Changes to a minibinder against a cupin domain-containing protein

The target is a cupin domain-containing protein from Actinomycetes.

Target sequence, possibly a single domain: MTFEPTAIQKFGVRDATDWLQVGDHQAYVGYIADEDEGSHLGLAYIRFRKGVEFDFLWAYDEVAVVTKGSLTVWYGDEVITVGVGESLYMPAGVRGRFDIREDMEAFCVHYPTDGKAGREWQGPELLPADAEIRPVSIDEVWD

Starting binder sequence: GRKEREAALSKNFVRFMQLLQEYRESDDKAGVAAEARAHIREGYPNPGQARLLFEFLDDHIATVNANPGAAPTLHDYLKLFRKVHRQL

Here is the predicted structure of the unmutated complex.
């Protein structure tokens, strides 16, 4: 689909493009829109398979709304599991850890979406230096 | 074909990320920056791809010089990769 930043419009996971796989994780991100399409919000879907586990530390605030399966995260010693129709709030600068216990899908919104480094680059790197980012199709990310 | 170009892009992008990490850690930052620029020229023949990577590199250099502890996040790299891949 073509995203129109000034129009009321509908989208779903099948409208996401530029699907990317992160390293050796079966963790996939597909994009609806960000600042490149003129959106003030970052709009994406994620699909993670059971067994995905890695730390996150975002430079923006992000909400994930679970649409399939469940999303489990650790915040310190606290375990939080988010089911279909529930949401997870991940504030900027606060470290958590994904611990995916069943295949899942979530719709994600982040703000600000500005690609400039004014959104605080902080802390240790979360990505191993040799991790690949690979383009994939939606048909590959689930089945 | 396209699959081969995508695989090369992914591999060259790993080297790009490694050079940015090396820039943050090195005592010879000018030397690492020169190596990063050479890598962009040699590994990304599409001018649109190269421009995106040069801009990201220059922003990174400025950020590290102002804040030596700063590093790009996974999401910063995912957004850059998405833009570079769209030029393919």
């Amino acid at each position: 689909m073509t995203f129109e930043p000034t129009a009321i419009q509908k989208f779903g996971v099948r409208d996401a493009t530029d699907w990317l796989q992160v390293g050796d994780h079966q963790a996939y991100v597909g994009y609806i829109a960000d600042e490149d399409e003129g959106s003030h919000l970052g709009l994406a879907y994620i699909r993670f398979r059971k067994g995905v586990e890695f730390d996150f530390l975002w430079a923006y605030d992000e909400v994930a709304v679970v649409t399939k399966g469940s999303l489990t995260v650790w915040y310190g010693d606290e375990v939080i599991t988010v089911g279909v129709g529930e949401s997870l709030y991940m504030p900027a600068g606060v470290r958590g850890r994904f611990d995916i216990r069943e295949d899942m899908e979530a719709f994600c919104v982040h703000y600000p979406t500005d690609g400039k480094a004014g959104r605080e680059w902080q802390g240790p790197e979360l990505l191993p230096a040799d991790a690949e980012i690979r383009p994939v199709s939606i048909d590959e990310v689930w089945d | 074909g396209r699959k081969e170009r995508e695989a090369a892009l992914s591999k060259n992008f790993v080297r790009f990320m490694q050079l940015l990490q090396e820039y943050r850690e090195s005592d010879d930052k000018a030397g690492v920056a020169a190596e990063a620029r050479a890598h962009i020229r040699e590994g990304y023949p599409n001018p649109g791809q190269a421009r995106l990577l040069f801009e990201f590199l220059d922003d990174h250099i400025a950020t590290v010089n102002a804040n030596p502890g700063a590093a790009p996040t996974l999401h910063d790299y995912l957004k850059l990769f998405r833009k570079v891949h769209r030029q393919l």

All structures and binding outcomes here are computed predictions, not measurements.

The first candidate puts asparagine in place of Arg86, a residue on binder helix 4 that forms salt bridges with target Asp18 and Glu37. This is predicted to diminish binding greatly, so the starting sequence remains the working design. The binder cannot be placed reliably, but a short, neutral amide probably lacks the reach and charge these acids call for.

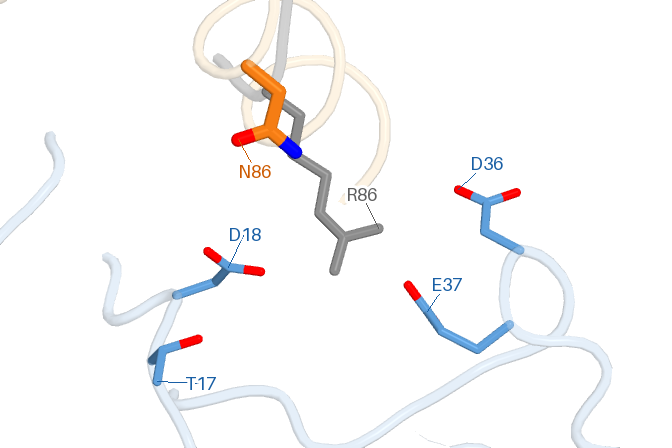
Asparagine in place of Arg86, with the old side chain gray, the new one orange, and target Thr17, Asp18, Asp36 and Glu37 blue. Each close-up shows one of several predicted models, with close polar atoms joined by dashes; a bond that most other predictions lack is treated as absent in the text.

Next comes arginine in place of Ala7, on binder helix 1, with no lasting target contact. Predicted binding is about the same, and the change is not kept. Arginine finds no steady partner either, which likely explains the indifference.

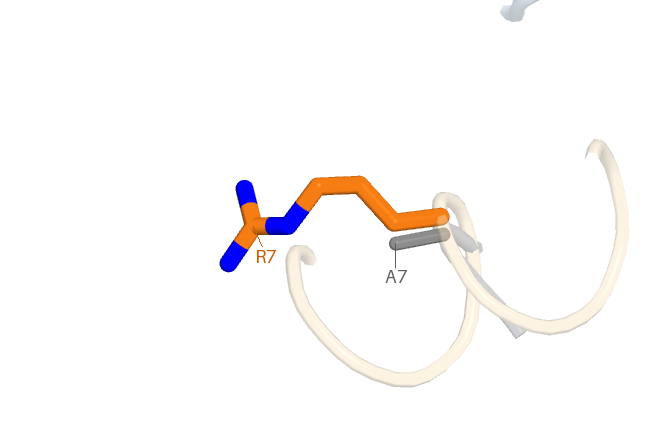
Arginine in place of Ala7, with no target residue near enough to draw.

Binder Ser10, on helix 1, hydrogen bonds to the backbone of target Ile133. Tyrosine in its place is predicted to diminish binding sharply and is dropped. No trustworthy arrangement of the complex emerges; the ring may be too bulky so near the target backbone.

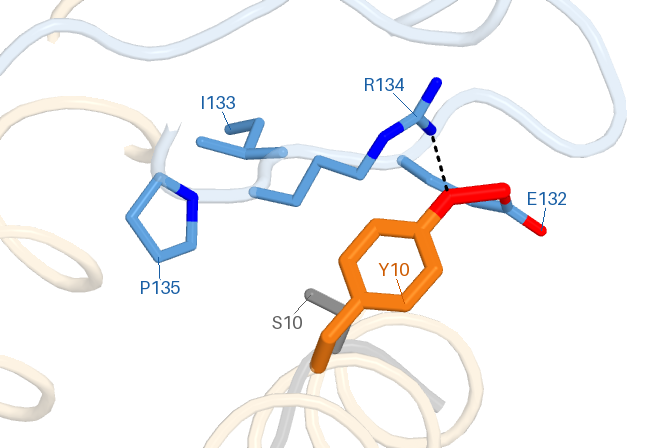
Tyrosine in place of Ser10, beside target Glu132, Ile133, Arg134 and Pro135.

Another candidate has methionine in place of binder Gln18, which rests against target Ala129 from helix 1, and lysine in place of binder Glu35, on helix 2 without steady target contact. The pair is predicted to diminish binding and is set aside. Neither new residue engages the target. Losing the Ala129 contact might matter, but the two effects cannot be separated.

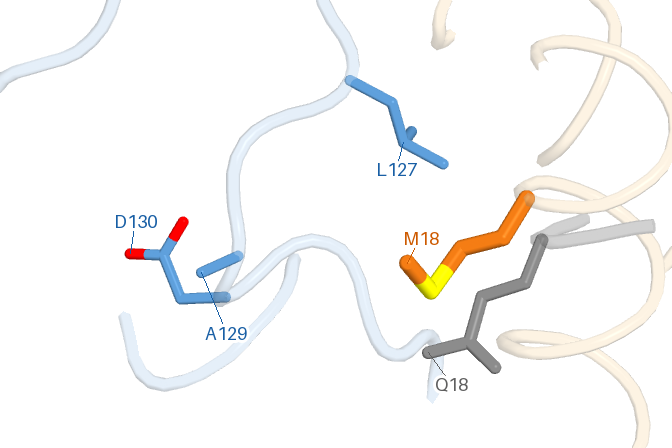
Methionine in place of Gln18, near target Leu127, Ala129 and Asp130.

Valine in place of Ser10, the partner of the target's Ile133 backbone, comes with tyrosine in place of His75. That histidine, on binder helix 4, touches target Trp58, Tyr60 and His110 and hydrogen bonds to Tyr60. Together the changes are predicted to boost binding, and both enter the working design. Val10 lies against target Glu132 and Arg134, and Tyr75 against target Tyr60 and His110. Compact valine may fit where tyrosine does not, and a larger ring at 75 may suit the aromatic patch, though this candidate cannot apportion credit.

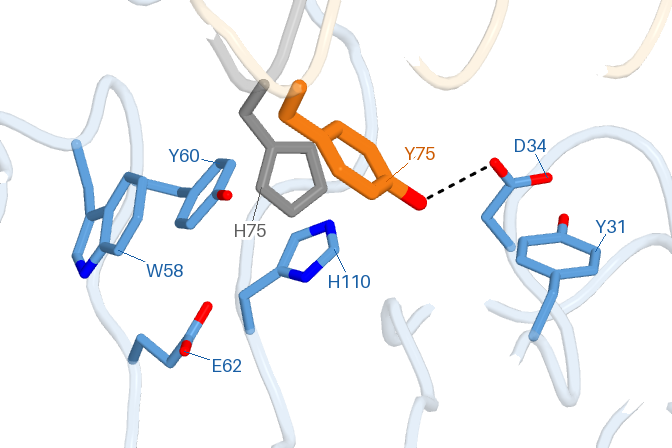
Tyrosine in place of His75, among target Asp34, Trp58, Tyr60 and His110.

Binder Met17, on helix 1, now touches target Ile133. With arginine in its place, the prediction is a boost in binding, and the working design takes it up. Arg17 forms a salt bridge with target Glu125, lies along Leu127, and hydrogen bonds to the backbones of Leu127, Pro128 and Ala131. Its guanidinium group probably suits this loop because it can donate hydrogen bonds to exposed carbonyls, as methionine's side chain cannot.

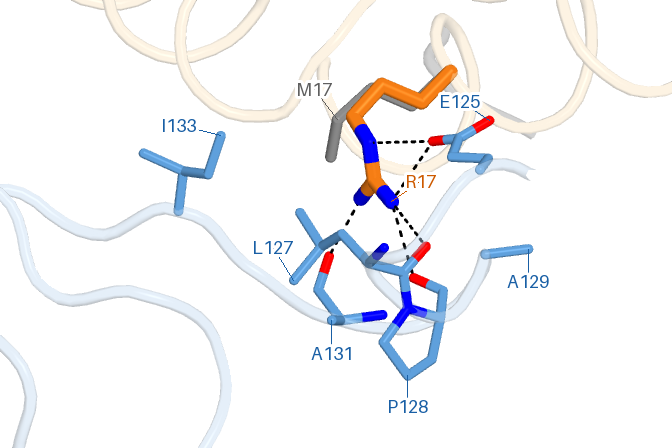
Arginine in place of Met17, with target Glu125, Leu127, Pro128 and Ala131.

Leucine in place of Thr73 alters a binder loop residue that only grazes target Leu57, Ala59 and Gly118. Predicted binding is greatly diminished, so threonine stays. There is no dependable model of the complex, and the faint original contacts do not explain so large an effect. The loop may need a small or polar residue here.

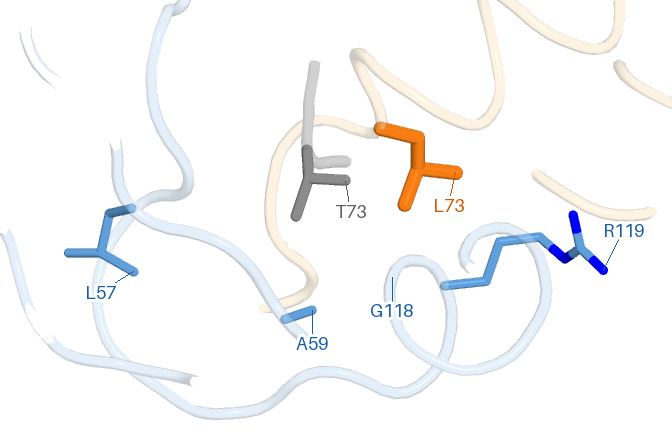
Leucine in place of Thr73, near target Leu57, Ala59, Gly118 and Arg119.

The next candidate puts tyrosine in place of Gln21 and aspartate in place of Arg82. Gln21, on binder helix 1, brushes target Glu125 and Ala129; Arg82, on helix 4, touches target Asp18 and Tyr31 and forms salt bridges with Asp34, Asp36 and Glu37. The combination is predicted to diminish binding severely and is discarded. Tyr21 meets target Glu125, while Asp82 loses the salt bridges and sits against target Asp18. Charge repulsion is a likely cause, although the tyrosine may contribute.

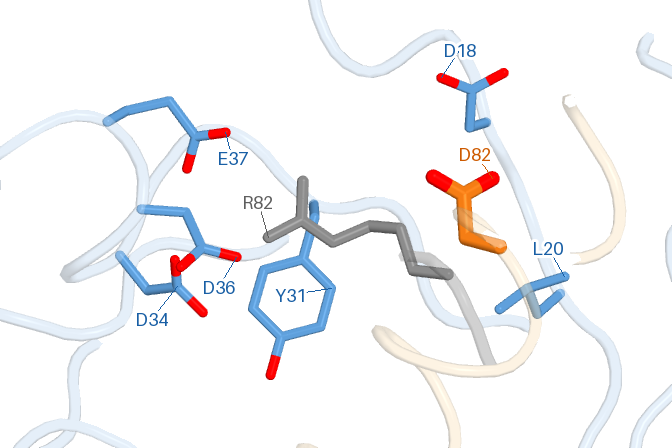
Aspartate in place of Arg82, facing target Asp18, Tyr31, Asp34, Asp36 and Glu37.

Glutamate in place of Arg82 changes the binder's partner for that acidic cluster on its own. It is predicted to diminish binding greatly, and arginine is retained. Glu82 lies close to target Asp18, the binder shifts, and helix 1 loses contacts. The acidic patch appears to want a positive charge opposite it.

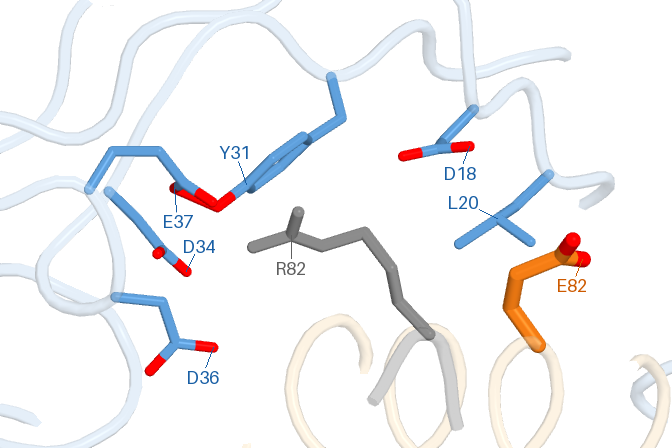
Glutamate in place of Arg82, facing target Asp18, Tyr31, Asp34, Asp36 and Glu37.

Binder Asp76, on helix 4, just reaches target Gly115, Gly118 and Arg119. Glutamate in its place is predicted to boost binding and joins the working design. Glu76 rests on target Gly115 and forms a salt bridge with Arg119, which also gains contacts with binder Thr63, Ala70 and the Ala71 backbone. The extra methylene probably brings the carboxylate within range, outweighing the loss of binder Arg17's bonds to target Glu125 and the Leu127 backbone.

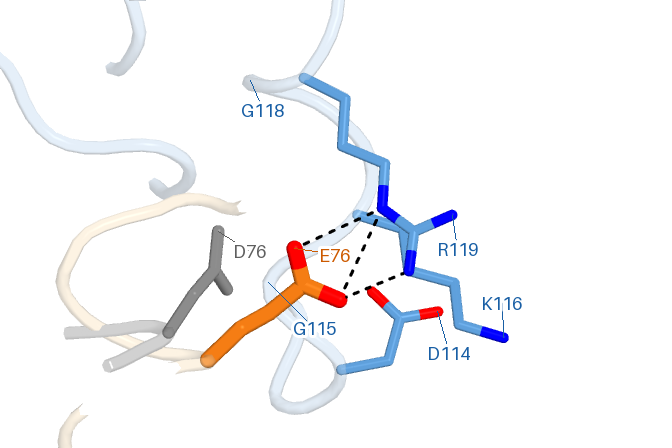
Glutamate in place of Asp76, beside target Gly115, Gly118 and Arg119.

Tyrosine in place of Ala71 alters the binder loop where its backbone hydrogen bonds to that of target Arg119. Modelled binding diminishes steeply, so alanine remains. The ring touches target Trp121, Glu125 and Leu126, but the backbone bond moves to Gly118 and the binder shifts, losing helix 1 contacts. Making room for the ring seems to cost more than it gains.

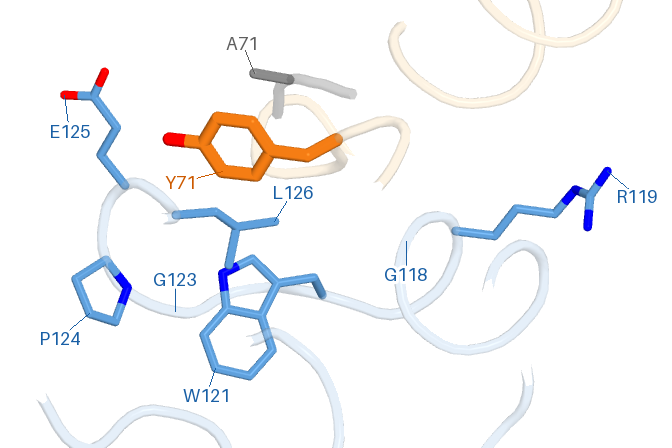
Tyrosine in place of Ala71, with target Gly118, Arg119, Trp121, Glu125 and Leu126.

On binder helix 4, histidine in place of Tyr75 is paired with arginine in place of Lys83. Tyr75 now hydrogen bonds to target Asp34 besides touching Tyr60 and His110, and Lys83 forms a salt bridge with target Asp36. This candidate is predicted to diminish binding and is not adopted. Arg83 pairs with target Glu35 and Asp36, while His75 touches target Trp58 and Tyr60 but misses Asp34. That lost bond may matter, though neither change is isolated here.

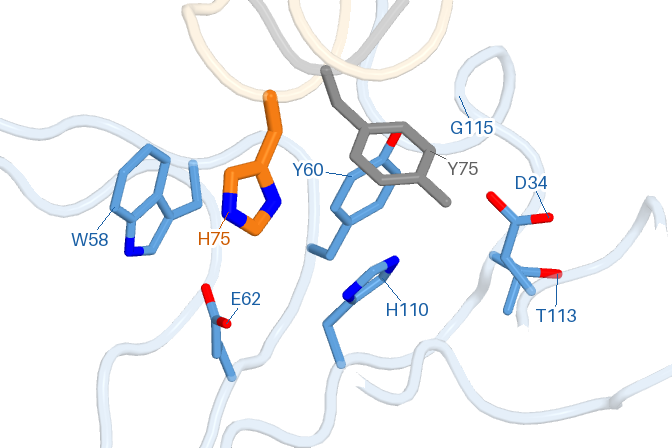
Histidine in place of Tyr75, among target Asp34, Trp58, Tyr60 and His110.

Asparagine in place of Tyr75 exchanges the ring that meets target Asp34, Tyr60 and His110 for a small amide. Predicted binding diminishes, and the change is dropped. Asn75 touches target Trp58 and Tyr60 but is presumably too short to reach Asp34. Binder Ala70 and Ala71 also lose contacts with target Arg119.

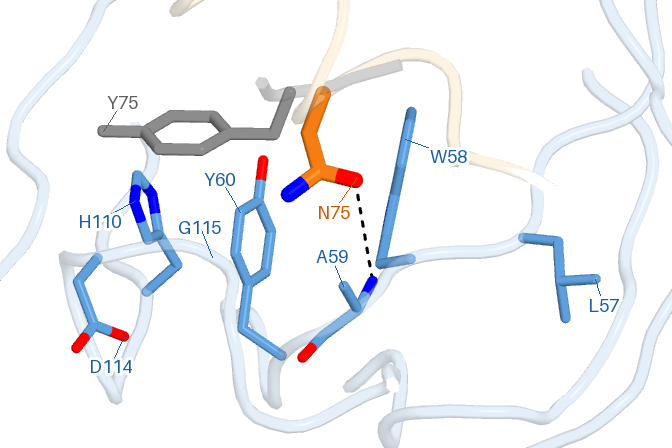
Asparagine in place of Tyr75, near target Trp58, Tyr60 and His110.

Histidine in place of Tyr75 then comes alone, at the same patch. It too is predicted to diminish binding, so tyrosine stays. His75 touches target Trp58, Tyr60 and His110, yet the Asp34 bond and those loop contacts with Arg119 vanish again. This isolates a benefit of tyrosine, plausibly its long ring tipped with a hydroxyl.

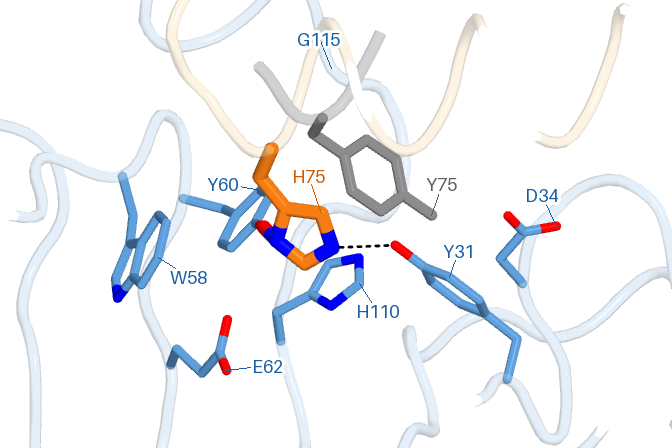
Histidine in place of Tyr75, with target Tyr31, Asp34, Trp58, Tyr60 and His110.

Alanine in place of Gln18 trims a binder side chain that touches target Ala129 and now hydrogen bonds to its backbone. Computed binding is essentially unchanged, and the working design keeps glutamine. Ala18 has no steady contact, while binder Tyr75 gains contacts with target Thr113 and Asp114. The glutamine's bond may be worth little, or those gains may offset it.

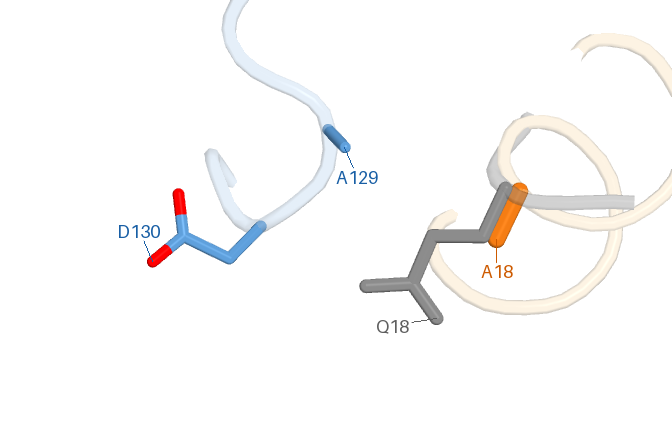
Alanine in place of Gln18, beside target Ala129 and Asp130.

Binder Leu74, on helix 4, lies against target Leu127. Glutamine in its place is predicted to diminish binding greatly and is not kept. Gln74 only skims target Leu126, Pro128 and Ile133, and the binder shifts, losing contacts made by its Phe13 and Val14. A polar amide is probably a poor match for this hydrophobic surface.

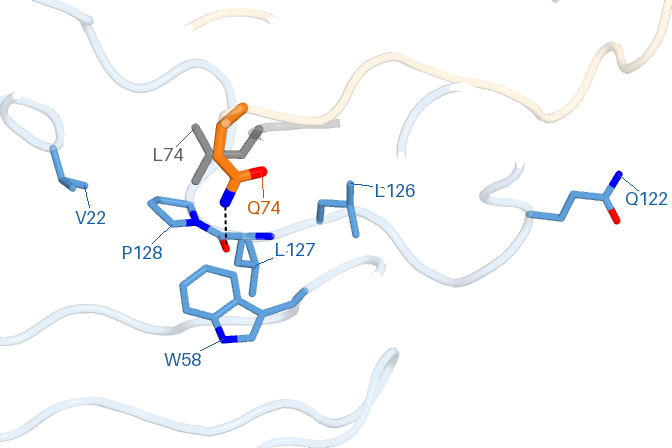
Glutamine in place of Leu74, near target Val22, Leu126, Leu127 and Pro128.

Another candidate has aspartate in place of Glu6, which touches target Pro135 from helix 1, and glycine in place of Asp59, which forms a salt bridge with target Arg119 from helix 3. The pair is predicted to diminish binding and is set aside. Asp6 still meets Pro135, but Gly59 hardly reaches Arg119, which also loses contacts with binder Thr63, Ala70 and Ala71. The missing salt bridge or glycine's tendency to loosen helices could be responsible, though Asp6 cannot be cleared.

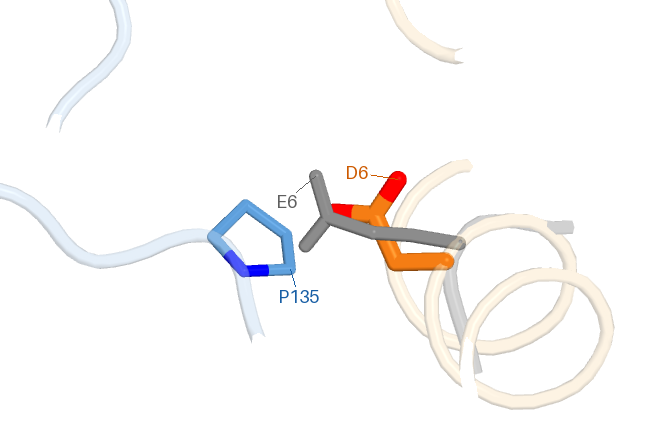
Aspartate in place of Glu6, beside target Pro135.

Valine in place of Phe13 shortens a residue on binder helix 1 that presses against target Ile133. Binding is predicted to diminish greatly, so phenylalanine stays. Val13 makes no lasting contact, and binder Gln18, Ala71 and Thr73 lose interactions too. Hydrophobic character alone seems insufficient without the ring's reach.

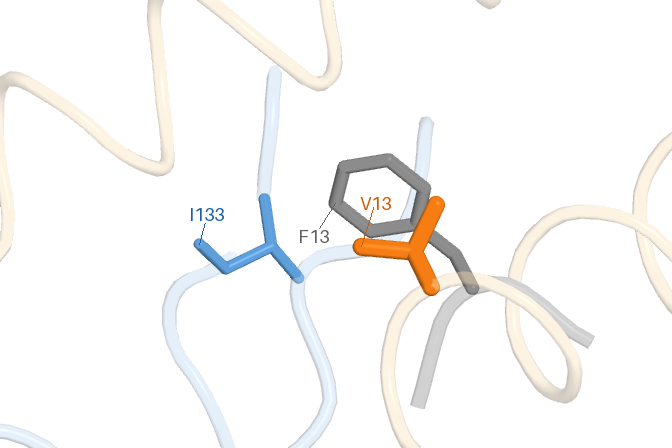
Valine in place of Phe13, opposite target Ile133.

Phenylalanine in place of Leu74 enlarges the binder residue resting on target Leu127. The change is predicted to diminish binding and is not adopted. Phe74 touches target Val22, Leu126, Leu127 and Ile133, but neighboring binder Thr73 loses contacts with target Gly115, Arg119 and Gln122. The added bulk may displace the binder loop, so that wider local contact comes at a net cost.

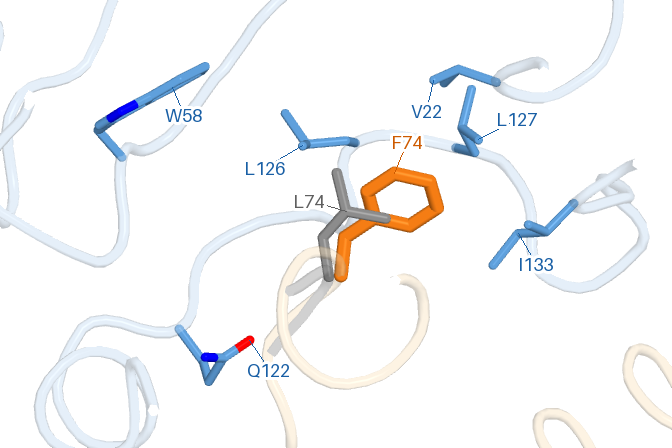
Phenylalanine in place of Leu74, among target Val22, Leu126, Leu127 and Ile133.

The best design overall carries valine in place of Ser10, arginine in place of Met17, tyrosine in place of His75 and glutamate in place of Asp76. Together they are predicted to boost binding greatly over the start, with a confidently modelled interface.

Final binder sequence: GRKEREAALVKNFVRFRQLLQEYRESDDKAGVAAEARAHIREGYPNPGQARLLFEFLDDHIATVNANPGAAPTLYEYLKLFRKVHRQL

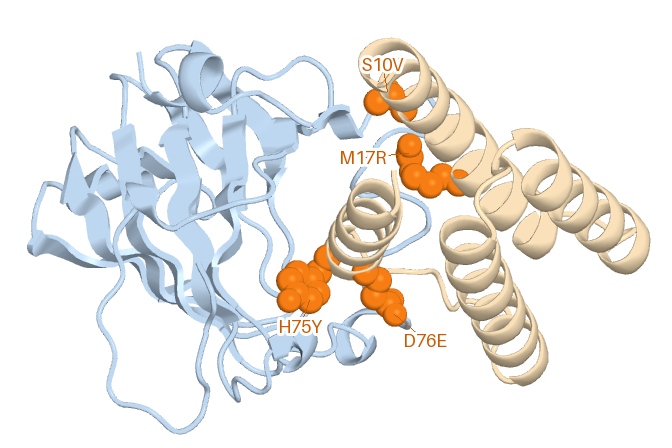
The final complex, with the target pale blue, the binder pale orange, and side chains that differ from the start as orange spheres.

The predictions favor positive charge on binder helix 4, especially Arg82 and Arg86, facing target Asp18, Asp34, Asp36 and Glu37. They also favor Tyr75 against target Tyr60 and His110, Glu76 reaching target Arg119, and Arg17 bonding to the target backbone around Pro128. Hydrophobic contact calls for a large side chain at binder position 13 and a medium one at 74. Binder Leu78 and Phe81 also cover target Leu20 and Ile133, though neither is varied, while binder positions 7 and 18 appear less important. The predictions disfavor acids at binder position 82, a short neutral residue at 86, a polar amide or a ring at 74, and bulky side chains at 10, 71 and 73.